# Fitting an antibody to a charged site on an OmpR/PhoB-type domain

A surface rich in lysine and arginine, with acidic residues scattered among them, poses a difficult chemical problem. A binder must displace water from these groups and supply suitable partners, while also fitting the helices, strands and loops that carry them. Here that surface belongs to an OmpR/PhoB-type domain-containing protein from Enterobacterales, and the binder is an antibody Fv.

Target sequence: MMERNLFGFIIDNDIQLDIANKRLVRINSLSPDKLVLFSAVTLNDAMMRLLVFLLLQHGNGEELSKNEILKKVWDDNHYSSSSQKLWQTVKELRLRLSAIGLPHDFIVNVRGSGYTLNNPVVTPLFYE

Starting antibody: VH: QVQLVQSGAEVKKPGASVKVSCKASGYTFFQHAMEWVRQAPRQGLEWMGEIAPPNGKTRLNQKFKDRVTMTRDTSTSTVYMELSSLRSEDTAVYYCARVGEGKPGEYWGQGTLVTVSS VL: DIVMTQTPLSLSVTPGQPASISCRSSQSFKESDRVIELYWYLHKPGQPPQLLIYEASNRASGVPDRFSGSGSGTDFTLKISRVEAEDVGVYYCMQDLQRPFTFGGGTKVEIK

Here is the predicted structure of the unmutated complex.
């Protein structure tokens, strides 16, 4: 197993996540018969960590618990956590994902797991 | 406001199947899994499983795995639970409930009585 | 499957007096976990179950402050500081620690 420097993701062959700049960028131009979409949106630190964690775990096929999300996104980064803080972060992240054109159901609330992704095509991006 | 409206009561014979519907409104249907819970006479509550509406992925209580099918119709915001090979002990009130943001089972349907009699 | 054991099986309570219901899990909730995935429900005949307490100790929206939950590890308690006529029904604890999610056997609360 080679250890790699992860710098981003491609989501549904359509959106690039840039971890260093905390930004989602649309790769494709907007269709003229669709609503105007943003070509880029910025995430705060918590939204970035949450999205990266969900994308990594989706690729591994692992079922997450709410406590694993709270631990990895907040506790391990020396921030306080709660279910309410997680819910508020998901709410904000959903707005950003919708603004860049990802579907409303990209993140799904599931009992026991807290949150999971709705079967996206996810390609991790590494530096050489 | 969140509303979950279930189909009406049903009477079935042993060996038959029943399909109960749960129509959701007042929230983003695709963002929340739906779960099913039943309560038989003189019995406690029993979790049957859940379905994620966008991809249809289910997680079923192994007790029912071979007899229960959960589906959804995204165009009508409706989930379905079908229980096959019915037995008299399947007589129960069946509830759908929405998984909540850290508050599971906060919103419930009105319940559907299924009676299995020979 | 995780077994949730409730005691007592029933309570008969004089109005205005306290009630206490215990729930014991066959598997421990970890002390290192931020959130204790344990829940309390009230089920009245002819109505769907009503969430009372989430995450062991938090009251759900609209639940009176006479209800409180506590506990950790394997032992959990629901307390009603002053039982009222509207509190009659069957109380269930439920675990969200692992699938299949399971309820306790129930505690019936009645007014004397």
């Amino acid at each position: 197993m080679m250890e790699r420097n992860l710098f981003g993701f491609i989501i549904d062959n359509d959106i690039q996540l840039d971890i260093a700049n905390k930004r989602l960028v649309r790769i494709n131009s907007l269709s003229p018969d669709k609503l105007v979409l943003f070509s880029a949106v910025t995430l705060n630190d918590a939204m970035m960590r949450l999205l990266v964690f969900l994308l990594l775990q989706h690729g591994n096929g692992e079922e997450l618990s709410k406590n694993e999300i709270l631990k990895k996104v907040w506790d391990d980064n020396h921030y306080s956590s709660s279910s309410q803080k997680l819910w508020q972060t998901v709410k904000e992240l959903r707005l950003r994902l919708s603004a860049i054109g990802l579907p409303h159901d990209f993140i799904v609330n599931v009992r026991g797991s807290g949150y999971t992704l709705n079967n996206p095509v996810v390609t991790p991006l590494f530096y050489e | 406001q969140v509303q979950l409206v279930q189909s009406g009561a049903e009477v079935k014979k042993p060996g038959a199947s029943v399909k109960v519907s749960c129509k959701a409104s007042g929230y983003t249907f695709f963002q929340h899994a739906m779960e099913w819970v039943r309560q038989a006479p003189r019995q406690g509550l029993e979790w049957m499983g859940e379905i994620a509406p966008p991809n249809g992925k289910t997680r079923l209580n192994q007790k029912f795995k071979d007899r229960v099918t959960m589906t959804r119709d995204t165009s009508t915001s409706t989930v379905y639970m079908e229980l096959s090979s019915l037995r008299s002990e399947d007589t129960a009130v069946y509830y759908c409930a929405r998984v909540g943001e850290g508050k599971p089972g906060e919103y419930w349907g009105q319940g559907t009585l299924v009676t299995v009699s020979s | 499957d995780i077994v949730m054991t409730q005691t007592p099986l029933s309570l008969s309570v004089t109005p205005g007096q306290p009630a206490s219901i215990s729930c014991r899990s066959s598997q421990s909730f970890k002390e290192s976990d931020r959130v204790i995935e344990l829940y309390w429900y009230l089920h009245k005949p002819g109505q769907p179950p009503q969430l009372l307490i989430y995450e062991a100790s938090n009251r759900a929206s609209g639940v009176p402050d006479r209800f409180s939950g506590s506990g950790s590890g394997t032992d959990f308690t629901l307390k009603i500081s002053r039982v009222e006529a509207e509190d009659v029904g069957v109380y269930y604890c439920m675990q969200d620690l692992q699938r299949p999610f399971t309820f306790g056997g129930g505690t019936k609360v009645e007014i004397k």

All structures and outcomes here are computed rather than measured, so every effect on binding is a prediction. Numbering is sequential along each chain, with no antibody scheme applied. Antibody residues carry the label VH or VL, and unlabelled residues belong to the target. Each mutant is built from and compared with the working design, the best so far.

## 1. Proline in place of VL Arg34

In CDR-L1 of the starting antibody, the arginine forms a salt bridge with target Asp75, hydrogen-bonds to Ser81 and rests against Leu70, while its backbone bonds to Asn67.

The modelled interface improves, and proline is kept. Its ring lies against Asn67, Leu70 and Lys71, and neighbouring VL Asp33 gains a salt bridge with Lys71. Proline restricts backbone motion, so a better-seated loop may outweigh the lost polar contacts.

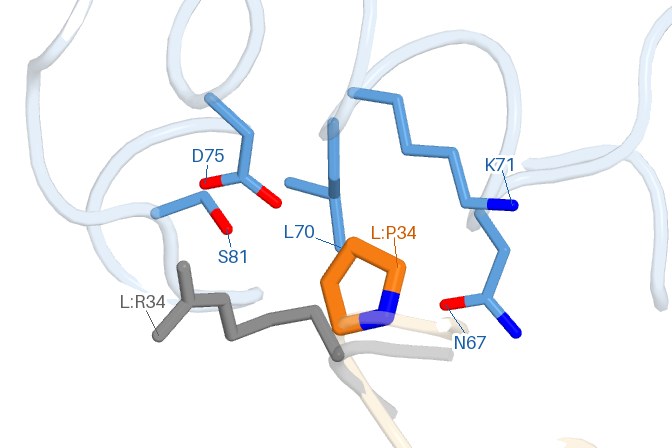
Proline (orange) in place of VL Arg34 (gray), with target Asn67, Leu70, Lys71, Asp75 and Ser81 in blue. Throughout, dashed lines are the polar contacts of just the one model drawn; the text goes by what most predictions agree on, which may be fewer bonds.

## 2. Threonine in place of VH Phe30

This CDR-H1 phenylalanine leans on target Asp105.

Threonine improves the modelled interface and joins the working design. It still touches Asp105 and now hydrogen-bonds to it and to His104. A small hydroxyl-bearing side chain probably suits this polar loop better than a hydrophobic ring.

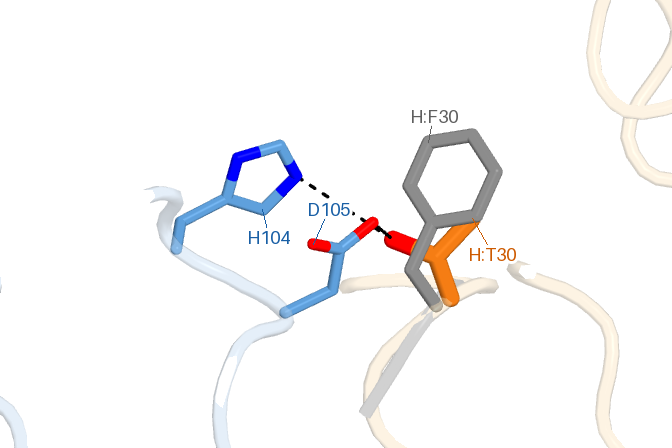
Threonine in place of VH Phe30, beside target His104 and Asp105.

## 3. Tyrosine in place of VL Glu37

The glutamate, in CDR-L1, pairs with Lys66 on a target helix.

The modelled interface deteriorates sharply, so glutamate stays. Tyrosine touches Lys66 and Asn67 and hydrogen-bonds to their backbone, but the salt bridge disappears and VL Val35 loses contact with Leu70. Lost charge and added bulk may both contribute.

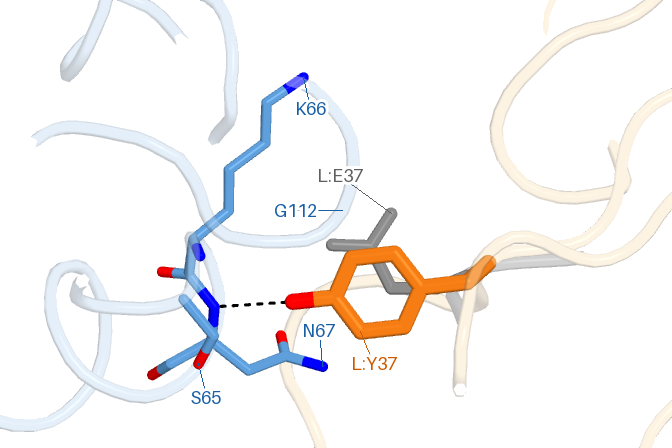
Tyrosine in place of VL Glu37, near target Lys66 and Asn67.

## 4. Tyrosine in place of VH Ala33, glutamate in place of VH Val99

The CDR-H1 alanine bonds backbone to backbone with target Asn109 and touches Val110. The CDR-H3 valine contacts Arg111.

With this pair the modelled interface deteriorates, and the mutant is set aside. Tyrosine keeps the backbone bond and spreads across Asn109, Val110 and Arg111, while glutamate touches Asn109. VH His32 loses its packing against Asn109, and VH Glu101 its salt bridge with Arg94. Crowding is plausible, though this mutant alone cannot separate the substitutions.

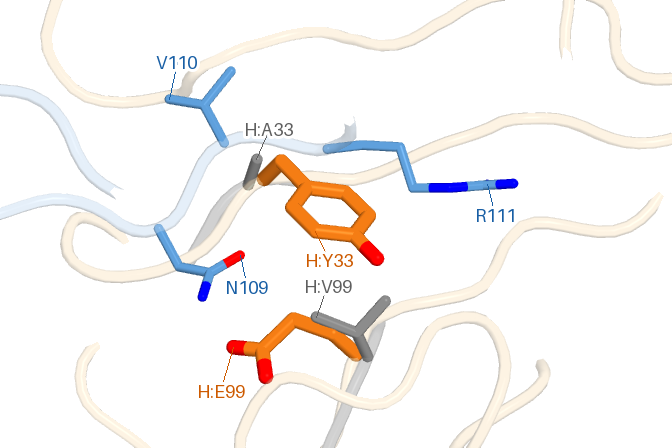
Tyrosine in place of VH Ala33 and glutamate in place of VH Val99, with target Asn109, Val110 and Arg111.

## 5. Glutamate in place of VH Val99

Here only the valine beside target Arg111 changes.

The modelled interface holds about level, and the working design retains valine. Glutamate hydrogen-bonds to Asn109, but VH His32 loses its own bond there and VH Glu101 again loses its salt bridge, suggesting an even trade. The comparison implicates the tyrosine in mutant 4's decline.

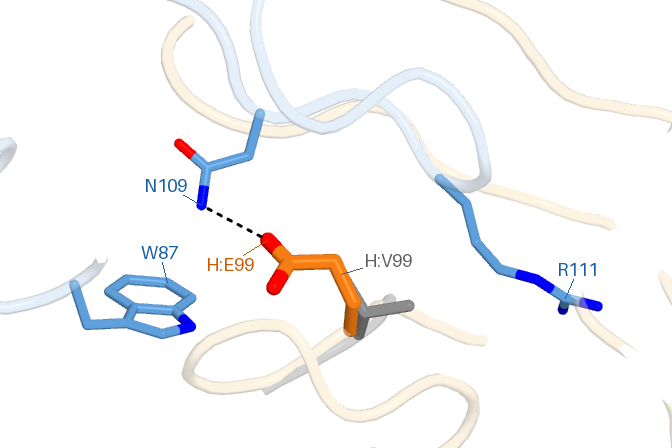
Glutamate in place of VH Val99, with target Trp87, Asn109 and Arg111.

## 6. Valine in place of VH Ala33, aspartate in place of VH Glu35

Within CDR-H1, the alanine meets target Asn109 and Val110, and the glutamate forms a salt bridge with Arg111.

A large deterioration of the modelled interface follows, and neither substitution is kept. Both new residues preserve those contacts, yet VH Glu106 loses its salt bridge with Arg111, VH Glu101 loses packing against Asn109 and Tyr115, and VH Glu50 sits near the similarly charged Glu63. Added branching or a shorter acid may shift the surrounding fit, but their effects cannot be separated.

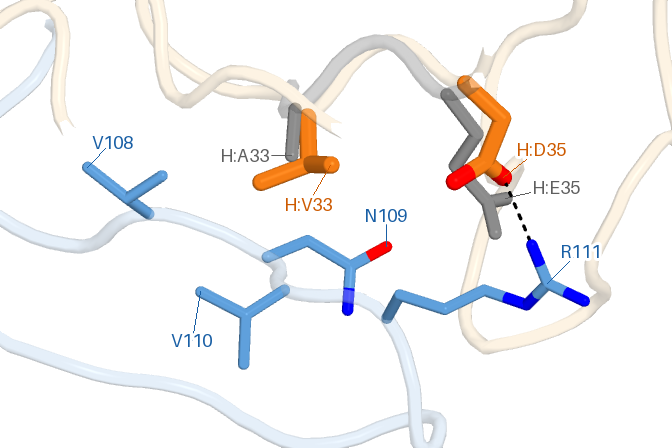
Valine in place of VH Ala33 and aspartate in place of VH Glu35, along target Val108 to Arg111.

## 7. Methionine in place of VH Gln31

This CDR-H1 glutamine touches target Arg94, hydrogen-bonds to the backbone of His104 and pairs its own backbone with that of Asn109.

The modelled interface is essentially unchanged, so glutamine remains. Methionine keeps the backbone pairing and lies against Arg94, His104 and Asp105. Broader packing may compensate for the missing hydrogen bond.

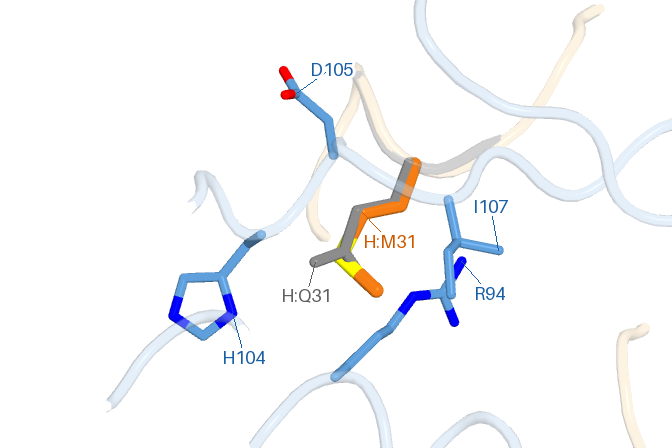
Methionine in place of VH Gln31, among target Arg94, His104, Asp105 and Ile107.

## 8. Glutamate in place of VH Val99, phenylalanine in place of VH Lys103

Both sites lie in CDR-H3, where the valine contacts target Arg111 and the lysine only grazes Gln84.

The modelled interface improves, and both substitutions are carried forward. Glutamate hydrogen-bonds to Asn109 and touches Arg111, while phenylalanine still scarcely reaches Gln84. VL Tyr41 gains a hydrogen bond to Arg111 and VL Arg99 to Ser113, although VH Glu35 and VL Glu37 lose their salt bridges.

Since glutamate alone makes little difference, the gain seems to need phenylalanine, by itself or in combination. Its contacts do not explain why, though removing a positive charge near a basic surface could help.

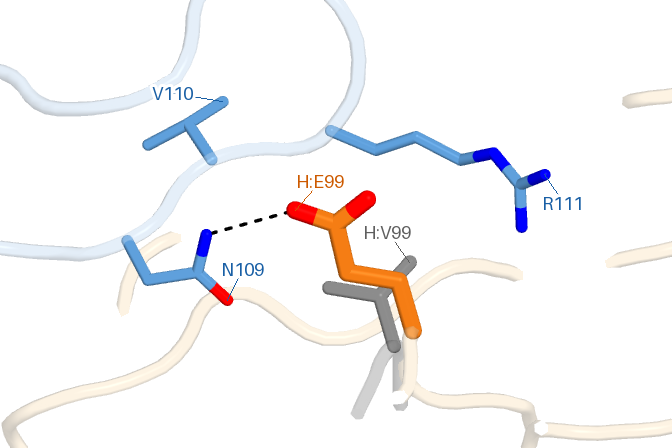
Glutamate in place of VH Val99, beside target Asn109, Val110 and Arg111.

## 9. Isoleucine in place of VL Val35

The CDR-L1 valine rests on target Leu70, and its backbone bonds to Asn67.

The modelled interface neither improves nor deteriorates appreciably, and valine stays. Isoleucine keeps these contacts and also reaches Lys66, but VL Glu55 loses its salt bridge with that lysine, perhaps cancelling the gain.

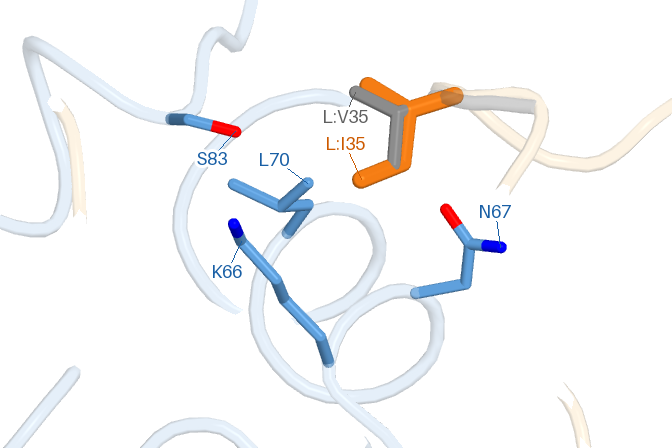
Isoleucine in place of VL Val35, with target Lys66, Asn67, Leu70 and Ser83.

## 10. Aspartate in place of VH Glu99, isoleucine in place of VL Pro34

The glutamate contacts target Asn109 and Arg111, and the proline lies against Asn67, Leu70 and Lys71.

Together they leave the modelled interface about level, so neither is adopted. Aspartate retains the hydrogen bond to Asn109. Isoleucine touches Leu70, Lys71 and Asp75 and bonds through its backbone to Asn67, while salt bridges to Lys71 and Arg94 are lost. Each replacement may preserve enough of the old chemistry, although opposing effects could be hidden.

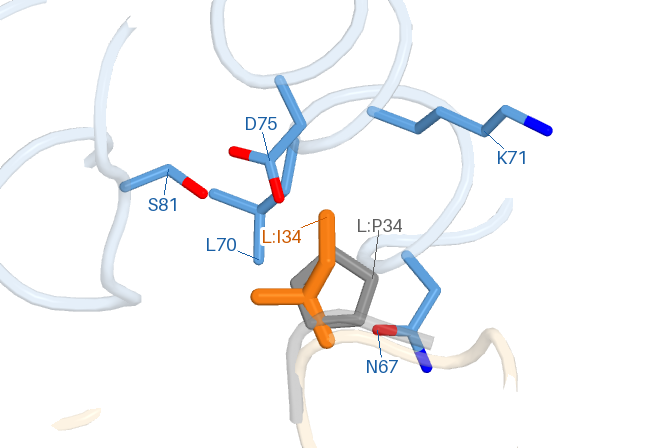
Isoleucine in place of VL Pro34, near target Asn67, Leu70, Lys71 and Asp75.

## 11. Alanine in place of VH Pro54

This CDR-H2 proline sits against target Asp105, Val108 and Asn118.

Little changes in the quality of the modelled interface, and proline is retained. Alanine reaches Asp105 and Asn118 but misses Val108, which suggests that this contact contributes little.

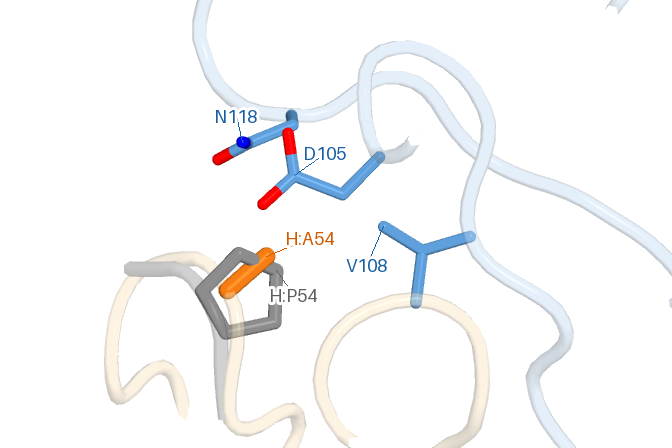
Alanine in place of VH Pro54, with target Asp105, Val108 and Asn118.

## 12. Glycine in place of VH His32

The histidine, in CDR-H1, lies against target Asn109 and hydrogen-bonds to it.

The modelled interface deteriorates, so histidine stays. Glycine only brushes Val108 and Asn109, and VH Glu101 loses its packing against Trp87 and its salt bridge with Arg94. Removing the side chain probably leaves a gap and loosens the loop.

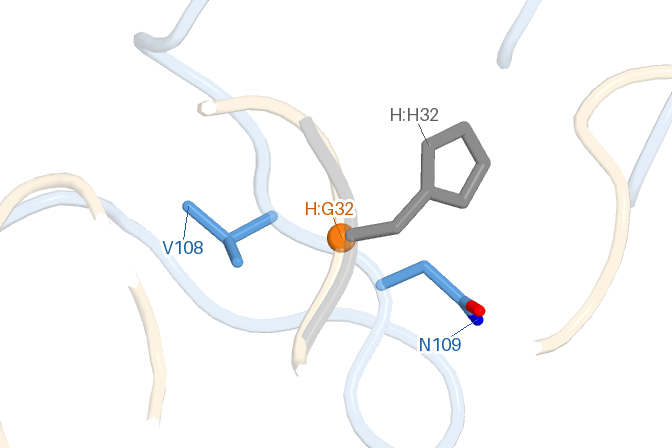
Glycine in place of VH His32, beside target Val108 and Asn109.

## 13. Serine in place of VL Arg99

From CDR-L3, this arginine hydrogen-bonds to target Ser113 and the backbone of Arg111.

Serine makes the modelled interface deteriorate severely and is discarded. It has no lasting contact with the target, probably because it is too short to reach. Even near a basic loop, arginine can be useful as a long hydrogen-bond donor.

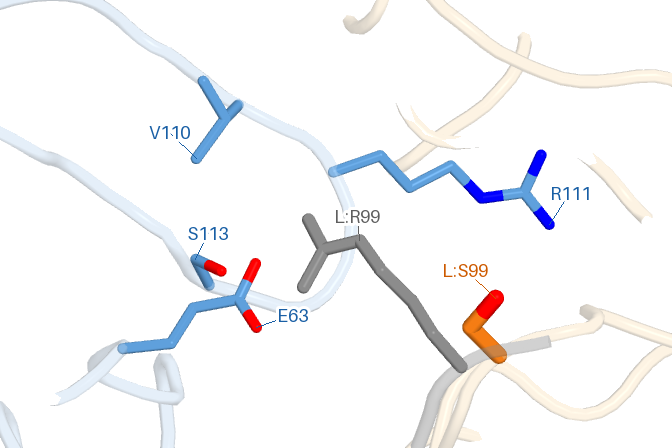
Serine in place of VL Arg99, with target Glu63, Val110, Arg111 and Ser113.

## 14. Tryptophan in place of VH Glu106

This CDR-H3 glutamate forms a salt bridge with target Arg111.

The modelled interface deteriorates greatly, and glutamate is kept. The antibody adopts a different pose, in which tryptophan finds no stable target contact. Losing the charge pair, accommodating a large ring, or both may upset the original arrangement.

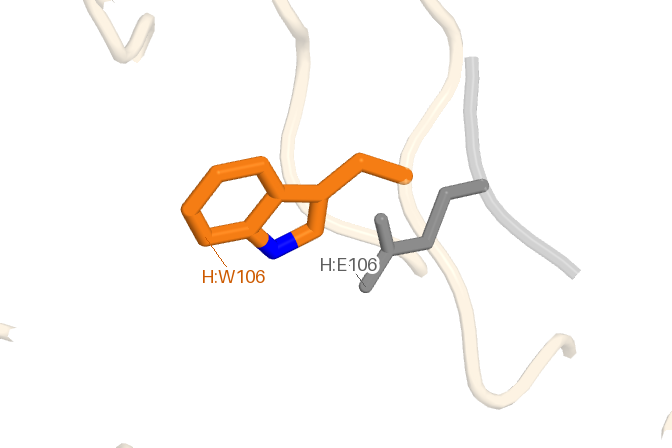
Tryptophan in place of VH Glu106, with the previous binder laid onto the new pose and no target residue close enough to draw.

## 15. Arginine in place of VH Glu99

The glutamate hydrogen-bonds to target Asn109 and lies alongside Arg111.

With the charge reversed, the modelled interface deteriorates, and the working design stands. The bond to Asn109 disappears, and the new arginine brings positive charge close to Arg111. Repulsion is a likely cause, consistent with this position tolerating valine and either acid.

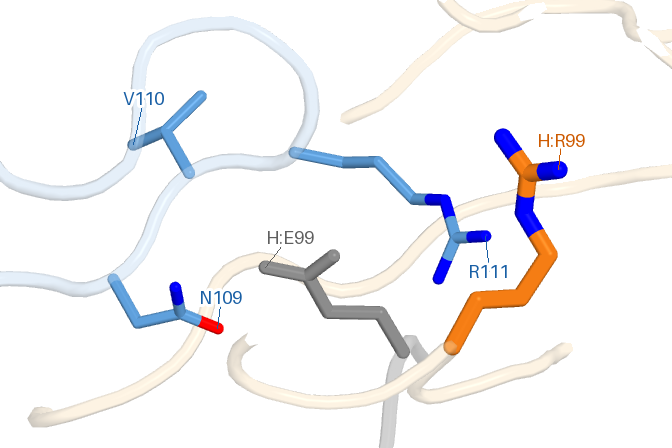
Arginine in place of VH Glu99, near target Asn109, Val110 and Arg111.

## The resulting design

The best design overall is mutant 8, whose modelled interface is confidently predicted and greatly improved over the start. It carries threonine in place of VH Phe30, glutamate in place of VH Val99, phenylalanine in place of VH Lys103 and proline in place of VL Arg34.

Final sequence: VH: QVQLVQSGAEVKKPGASVKVSCKASGYTFTQHAMEWVRQAPRQGLEWMGEIAPPNGKTRLNQKFKDRVTMTRDTSTSTVYMELSSLRSEDTAVYYCAREGEGFPGEYWGQGTLVTVSS VL: DIVMTQTPLSLSVTPGQPASISCRSSQSFKESDPVIELYWYLHKPGQPPQLLIYEASNRASGVPDRFSGSGSGTDFTLKISRVEAEDVGVYYCMQDLQRPFTFGGGTKVEIK

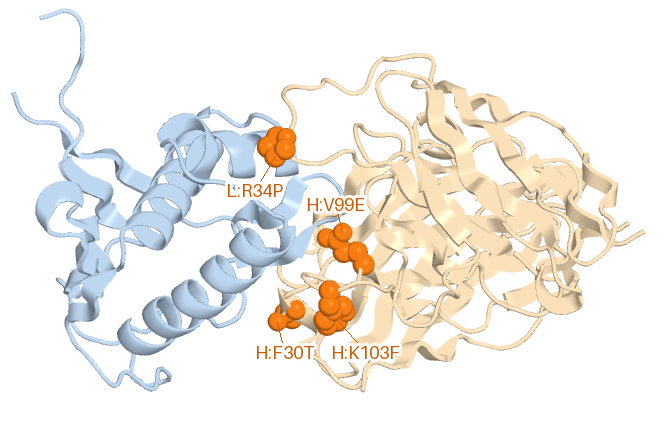
The final complex, with the target pale blue, the binder pale orange and side chains that differ from the start as orange spheres.

## What this target wants from a binder

The predictions favor an acidic, hydrogen-bonding surround for target Arg111. VH Glu106 and VL Asp96 supply salt bridges, VL Tyr41 and VL Phe101 add contact, and the long VL Arg99 reaches the loop's backbone. Nearby, they favor VH Glu99 together with VH Phe103.

Along the target strand at Asn109, the preferred arrangement pairs backbones through VH Gln31 and a small VH Ala33, supported by VH His32. Small, polar VH Thr30 suits Asp105, while VH Glu101 meets Trp87, Arg94 and Tyr115. Against the helix bearing Leu70, the models favor nonpolar side chains at VL positions 34 and 35, with acids near Lys66 and Lys71.

The predictions argue against large aromatics replacing VL Glu37 or VH Glu106, positive charge at VH position 99, and truncation of VH His32 or VL Arg99. Enlarging VH Ala33 or shortening VH Glu35 also looks risky, although that evidence comes from paired substitutions.